Swapping side chains in a minibinder for a nucleoside diphosphate kinase regulator

The target is a nucleoside diphosphate kinase regulator from Xanthomonadaceae, or possibly one domain of it: MTTASGLPPSITVSSHDLARLEAMLEAPAISQTPAAIALSAELNRATEVPVDQMPAGIVMMHSRVECEDDGTGDKHVLTLVYPREANVDEGKVSVLAPVGTALLGLSIGQAINWDAPGGRKLKLRVTAVHNDQA

The starting binder has 94 residues: SKEKKKVKDFLKDLAKITKAGTKDSLDKIKKTFKDFLDDVAGDPKLKEALNIAKEYEAQIVEGAKNEEGNLKLLNEFLRIEVTNLASELNFALN

Structure prediction before any mutation:
């Protein structure tokens, strides 16, 4: 997870999301996958913040995220969810999918360069974040 | 488009197999990958989908070795990998 300049900043994650994500990552079917290893590394570096102190405009679990691929100009809308909630037709993207891992913890205006499966290089810029009070 | 339909049909077939979660699911997934890769080979419009699918096929085959002897764990692993593949392919094609 980096800025457009390629620096690897830590992400900010709510205490609630962090606890649930860590529990998910301990599942045996998940824990040894490349996706889980990458997300675990990011969470180990994360700044943990109580949910009521999260800055506005940070991508969290269940955020509806609008982003733009700066390389292609493509625009995307997705909702970041846990794997069991994933649903392509509803735009619900698993946090374990590389694109989901890349977006977690980004701020509006922030971009990330991500080396995705198939030799793809993603340059995604977050343009909007909609967080519900849960 | 015809290209997006091929990918959607591939993903639907994989999802059905992982929902069933049987002792034959890994073999059926391997066959479904082979048929898709053969069907789209050489189509420049589907080059990205081909490369993504090849990488996931390799990850599934390798990861399945870790789950031999535990059918429940194997099928959960397969379901998660297919879910991640679906997210990546749909993101790449939209």
């Amino acid at each position: 997870m980096t800025t457009a300049s390629g620096l690897p900043p830590s992400i900010t994650v709510s205490s609630h999301d962090l606890a649930r994500l860590e529990a998910m990552l301990e599942a045996p079917a998940i824990s040894q996958t490349p996706a889980a290893i990458a997300l675990s590394a990011e969470l180990n570096r994360a700044t943990e913040v109580p949910v009521d102190q999260m800055p506005a405009g940070i991508v969290m679990m269940h955020s509806r995220v609008e982003c733009e691929d700066d390389g292609t100009g493509d625009k995307h809308v997705l909702t970041l969810v846990y794997p069991r909630e994933a649903n392509v037709d509803e735009g619900k993207v698993s946090v374990l999918a590389p694109v989901g891992t890349a977006l977690l913890g980004l701020s509006i205006g922030q971009a990330i360069n991500w080396d995705a499966p198939g030799g793809r290089k993603l340059k995604l810029r977050v343009t909007a974040v909609h967080n519900d009070q849960a | 488009s015809k290209e997006k339909k091929k990918v959607k049909d591939f993903l639907k077939d994989l999802a059905k197999i992982t929902k069933a979660g049987t002792k034959d699911s890994l073999d059926k997934i391997k066959k479904t990958f082979k048929d898709f890769l053969d069907d789209v080979a050489g189509d420049p419009k589907l080059k990205e989908a081909l490369n993504i699918a090849k990488e996931y096929e390799a990850q599934i085959v390798e990861g399945a070795k870790n789950e031999e002897g535990n059918l429940k764990l194997l099928n959960e692993f397969l379901r998660i990998e297919v879910t991640n593949l679906a997210s990546e392919l749909n993101f790449a094609l939209n």

The binder meets the site with its third and fourth helices. Helix 3 lies against target P117, G118 and R120. Helix 4 runs from the target loop holding P28, A29, I30 and T33, past V88 and the stretch from L96 to V99, to a largely hydrophobic patch around H76 and L124.

Every structure and binding verdict here comes from computation, not experiment. Each trial makes one or more swaps in the binder and is compared with the incumbent, the best design so far.

Trial 1 is S87A, in helix 4, where serine only grazes target V88, V93, S94 and A97. The prediction: probably a far better binder. A87 packs on target V93, and binder F91 trades target L122 for W114. Binder I52 also gains target P117, and binder E88 gains V99. Alanine favors helices and has no hydroxyl to bury, so it likely seats better among these mostly nonpolar neighbors. This design becomes the incumbent.

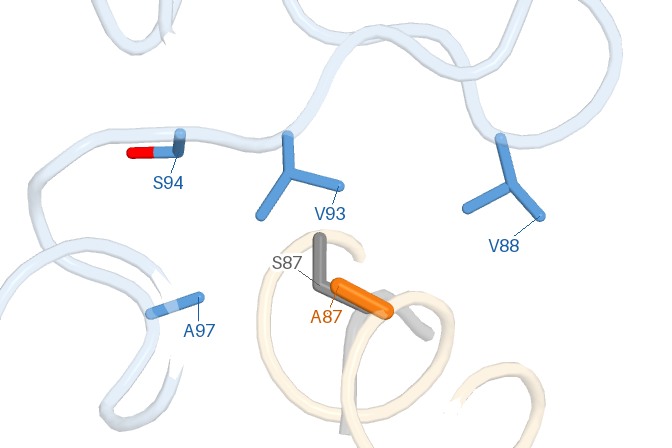
S87A beside target V88, V93, S94 and A97, with the old side chain gray, the new one orange and target residues blue. Here and below, any dashes link polar atoms that lie close in one sampled model; the text goes by what most predictions agree on, which may be fewer bonds.

Trial 2 is F91V. The phenylalanine, near the end of helix 4, rests on target H76, V99, W114 and L124. Our calculations indicate that the swap strongly disfavors complex formation. No reliable bound arrangement emerges. Valine is hydrophobic too, but probably too short to fill the space the ring occupies.

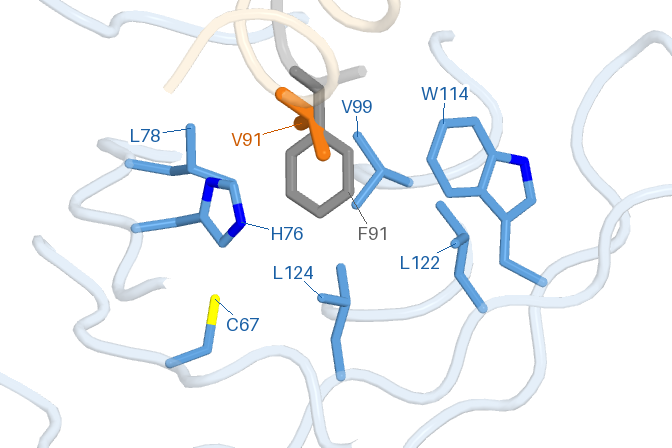
F91V among target H76, V99, W114, L122 and L124.

Trial 3 is I52R, replacing a helix 3 residue that lies against target P117. Once it is introduced, the predicted interaction weakens sharply. The binder cannot be placed with confidence. Arginine plausibly spoils a nonpolar contact while bringing positive charge near target R120.

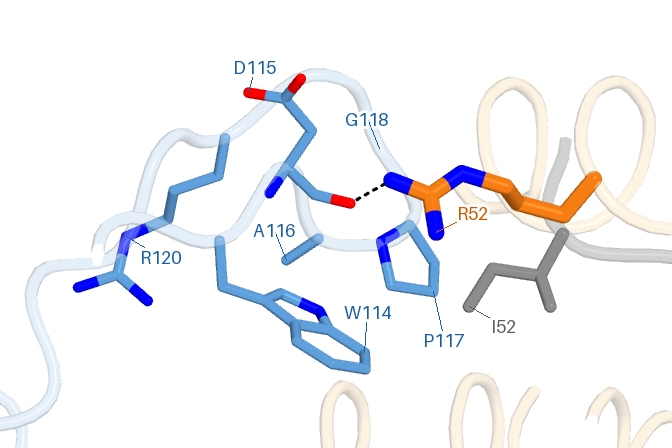
I52R near target W114, P117, G118 and R120.

Trial 4 is A92I, where alanine just brushes target R120. The modelled interface is plausibly much less stable. I92 packs on R120 and binder F91 regains target L122, but binder A87 loses target V93 and binder E88 loses its packing on V99. Isoleucine branches close to the backbone, which may nudge the helix out of its seat.

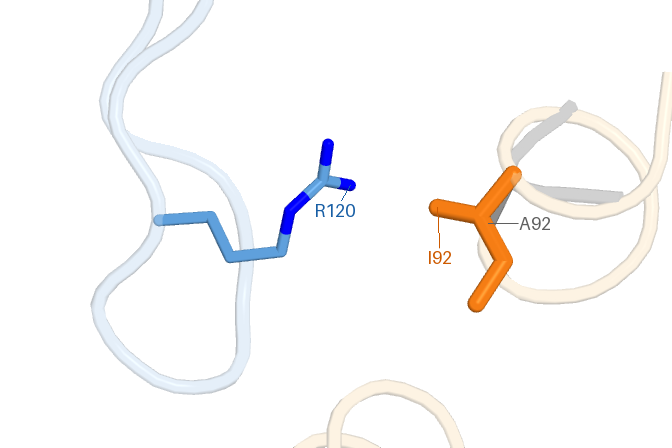
A92I beside target R120.

Trial 5 is L73Y, at a helix 4 position resting on target P28. The computed verdict is probably a neutral change. Tyrosine keeps that contact, while binder N66 picks up target Q32 and binder T83 picks up target A86. This spot seems undemanding about side-chain shape, and the incumbent stays.

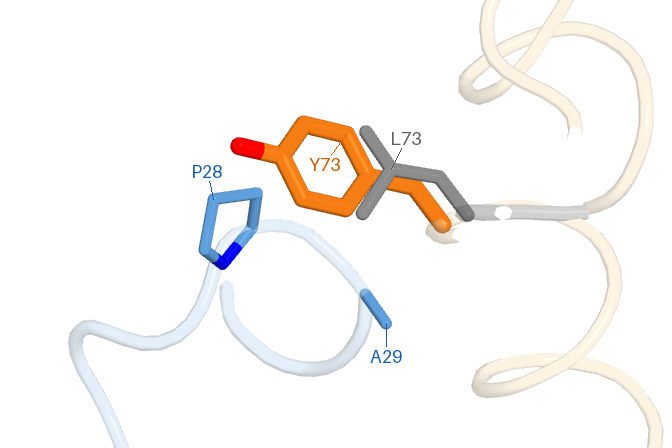
L73Y beside target P28 and A29.

Trial 6 is T83L+A92R. The old residues make only glancing contact with target A86 and R120, respectively. Our calculations weigh heavily against complex formation with this pair. They yield no trustworthy placement. Repulsion between the new arginine and target R120 is a reasonable suspect, but the effect of L83 cannot be separated out.

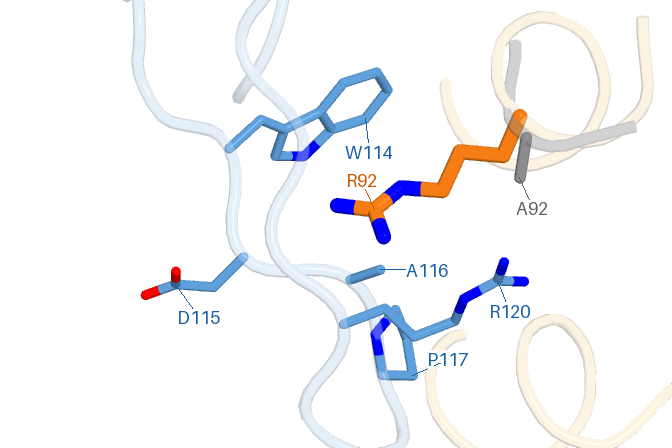
A92R near target W114, P117 and R120.

Trial 7 is E55K. This helix 3 glutamate packs on target P117 and hydrogen-bonds to the backbone of G118. With lysine in place, the interaction is predicted to weaken greatly. The binding geometry becomes uncertain. A carboxylate can accept a hydrogen bond from a backbone NH and lysine cannot, which may explain the loss.

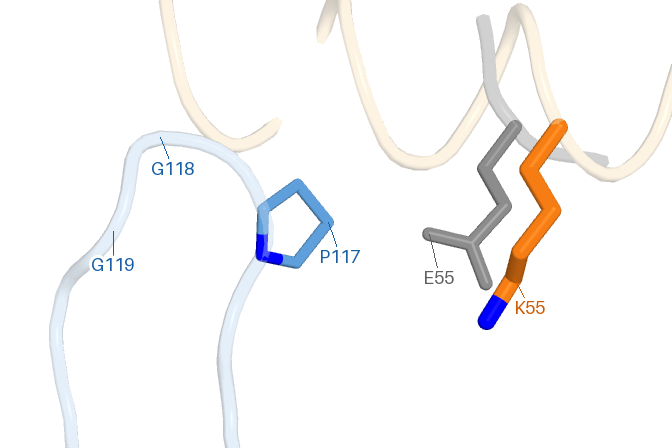
E55K beside target P117, G118 and G119.

Trial 8 is E76M+F77L, changing helix 4 neighbors that touch target A29 and T33, respectively. The predicted interface is far less stable. No convincing complex forms in the model. Losing the acid near target R84, losing the ring against the loop, or both could be responsible.

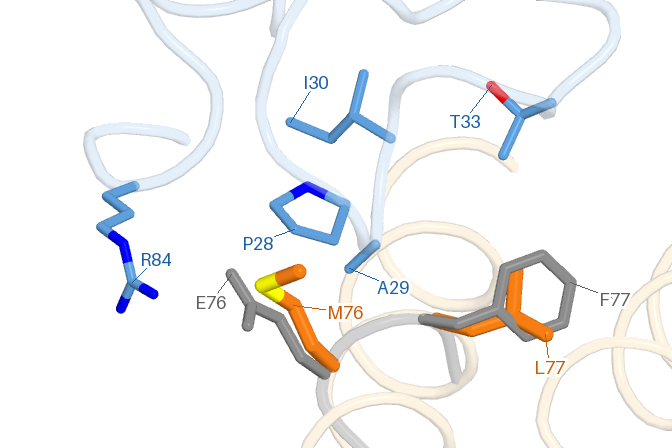
E76M+F77L laid onto the earlier design's pose, with target P28, A29, I30, T33 and R84.

Trial 9 is Y56F, in helix 3, where tyrosine makes only light contact with target P98 and P117. The model's reading: probably a better binder. F56 packs properly on both prolines. Aromatic rings sit well against proline, and removing the hydroxyl presumably lets this one settle closer. The new incumbent carries S87A+Y56F.

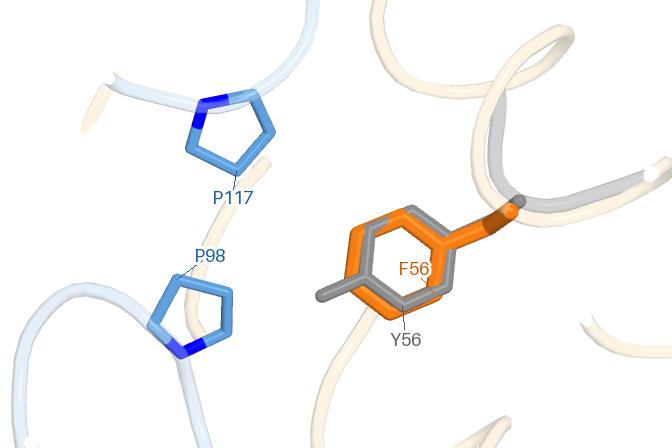
Y56F with target P98 and P117.

Trial 10 is E81D, shortening a helix 4 glutamate that skims target T33. Our calculations indicate that it is neutral toward complex formation. Aspartate makes no lasting target contact, so the original touch was likely worth little. The swap is not kept.

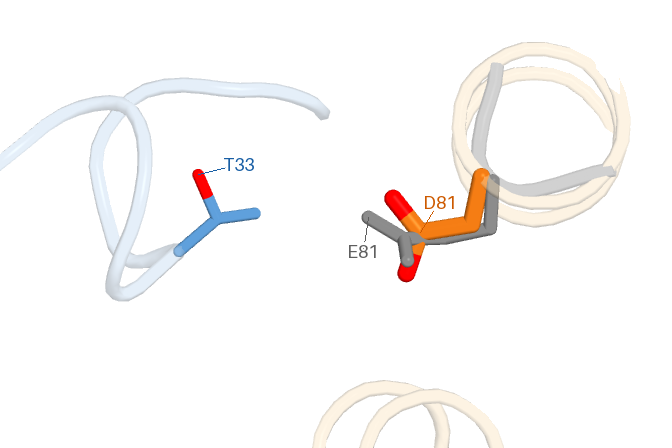
E81D near target T33.

Trial 11 is E67L+N90V. E67, in helix 3, is marginally in contact with target P28 and A29, and N90, in helix 4, packs on target V88. Once both swaps are in, the computed interaction weakens markedly. L67 has no stable target contact, while V90 stays on V88. Binder N84 gains a hydrogen bond to the backbone of target A97, binder A86 reaches target V88, and binder E88 reaches W114. These contacts do not explain the decline, and neither swap can be singled out.

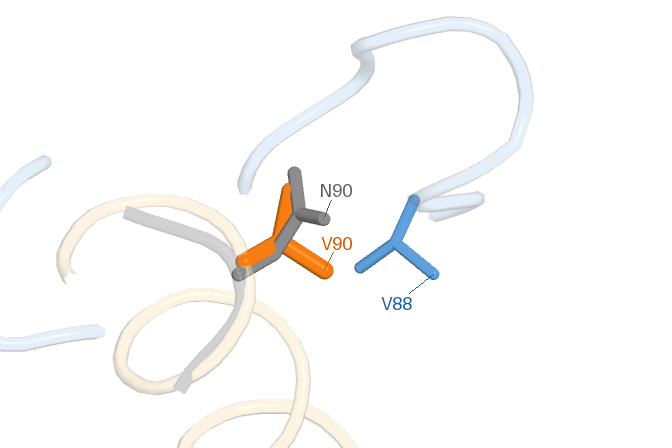
N90V beside target V88.

Trial 12 is E67K+E76Y. E67 again grazes the target loop, while E76 packs on target A29 and, in this incumbent, forms a salt bridge with R84. The resulting interface is expected to be much less stable. K67 packs on A29, Y76 packs on A29 and R84, and binder N84 hydrogen-bonds to the backbone of target L96 and A97. The lost salt bridge may outweigh these gains. Trial 8 also removes E76, but trial 11 also removes E67, so either acid could matter.

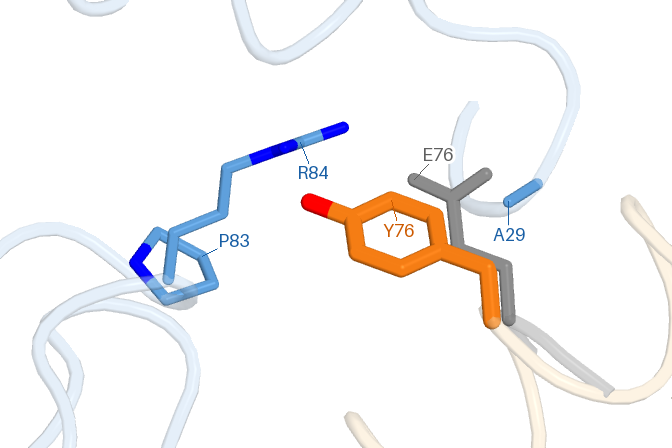
E76Y with target A29, P83 and R84.

Trial 13 is N51S, at a helix 3 position lying against target G118. The forecast is probably no real change in binding. Serine keeps the contact, suggesting that either small polar residue will do. The incumbent keeps N51.

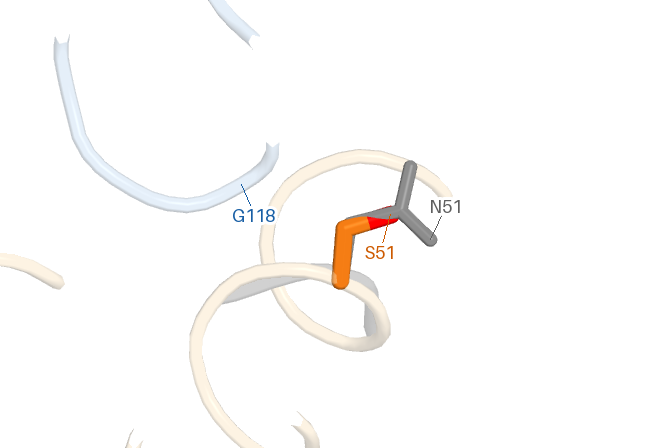
N51S beside target G118.

Trial 14 is L73D+A92L. L73 rests on target P28, and A92 is only just in touch with target R120. Our calculations indicate that the pair favors complex formation. D73 still contacts P28, and L92 packs on R120. Binder N66 gains target Q32, binder F77 gains A29, and binder R79 gains R84. Leucine branches farther from the backbone than the isoleucine of trial 4 and suits a helix better, so it may reach the arginine's nonpolar stem without disturbing its neighbors. Neither swap is tested alone, so the credit is shared. Both join the incumbent.

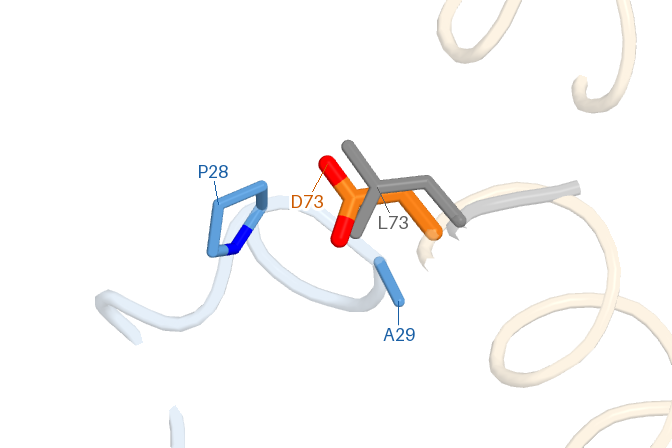
L73D beside target P28 and A29.

Trial 15 is E81L+N84W. E81 lightly touches target T33, and N84 packs on target A97 in the middle of the interface. With these swaps, the modelled interaction becomes far weaker. The binder has no well-defined position on the target. Tryptophan may be too bulky for the asparagine's place, though L81 could contribute.

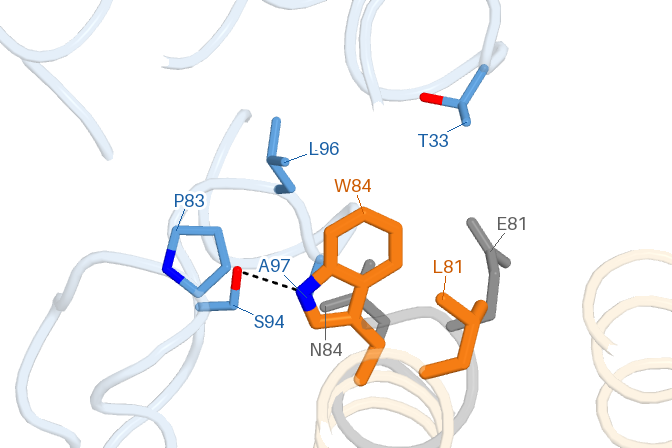
E81L+N84W with target T33, P83, S94, L96 and A97.

Trial 16 tries E81D again, now in the newer incumbent, where E81 still only skims target T33. The predicted interface is plausibly as stable as before. Aspartate again has no persistent contact, consistent with a peripheral position, and the incumbent is unchanged.

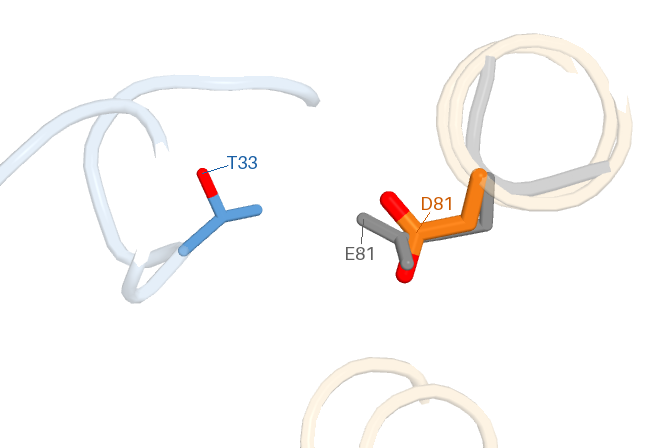
E81D with target T33.

Trial 17 is T83Y, where threonine now packs on target A86. The computed call: probably a worse binder. Y83 spreads over target A86, N87, V88 and S94 and hydrogen-bonds to the backbone of K92, while binder R79 loses its packing on target R84. Accommodating the ring may shift the helix, although the contacts alone do not settle this. Touching more of the target need not improve a design.

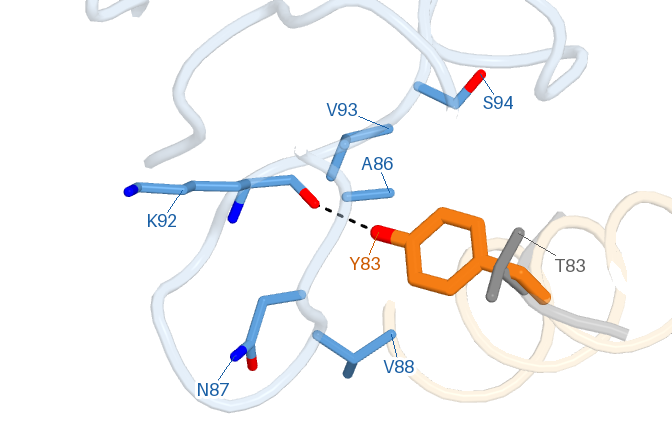
T83Y among target A86, N87, V88, K92, V93 and S94.

Trial 18 is E88D. This helix 4 glutamate packs on target P98, V99 and P117 and hydrogen-bonds to the backbone of V99. Our calculations indicate that the swap strongly disfavors the complex. No dependable docking remains. Aspartate keeps the charge but is one methylene shorter, so reach is the likely problem.

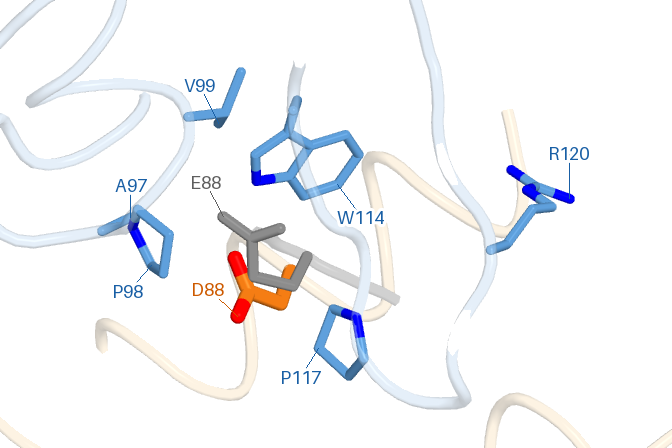
E88D with target A97, P98, V99, W114, P117 and R120.

The best design overall is the incumbent from trial 14, carrying Y56F+L73D+S87A+A92L. It has a confidently modelled interface and is predicted to bind far better than the start.

Its sequence is: SKEKKKVKDFLKDLAKITKAGTKDSLDKIKKTFKDFLDDVAGDPKLKEALNIAKEFEAQIVEGAKNEEGNLKDLNEFLRIEVTNLAAELNFLLN

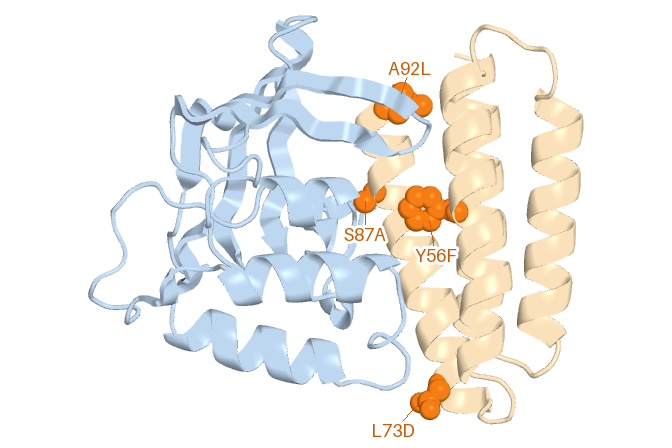
The whole final complex, with the target pale blue, the binder pale orange and the side chains that differ from the start as orange spheres.

The predictions favor a binder that grips the target surface around P98, V99, W114 and P117. On helix 4, that means a large aromatic at binder 91, a full-length glutamate at 88 to reach the backbone of target V99, and a small nonpolar alanine at 87 against target V93. On helix 3, they favor nonpolar I52 and F56 against the target prolines, with E55 bonding to the backbone of target G118. Evidence from paired swaps is less certain, but supports leucine at binder 92 and keeping E67, E76, F77, N84 and N90. Binder positions 51, 73 and 81 appear tolerant of the few alternatives that could be judged, with D73 favored only alongside L92.

The predictions argue against shortening binder F91 or E88, putting positive charge at 52 or 55, and placing isoleucine at 92 or tyrosine at 83. More tentatively, they discourage arginine at 92 and tryptophan at 84.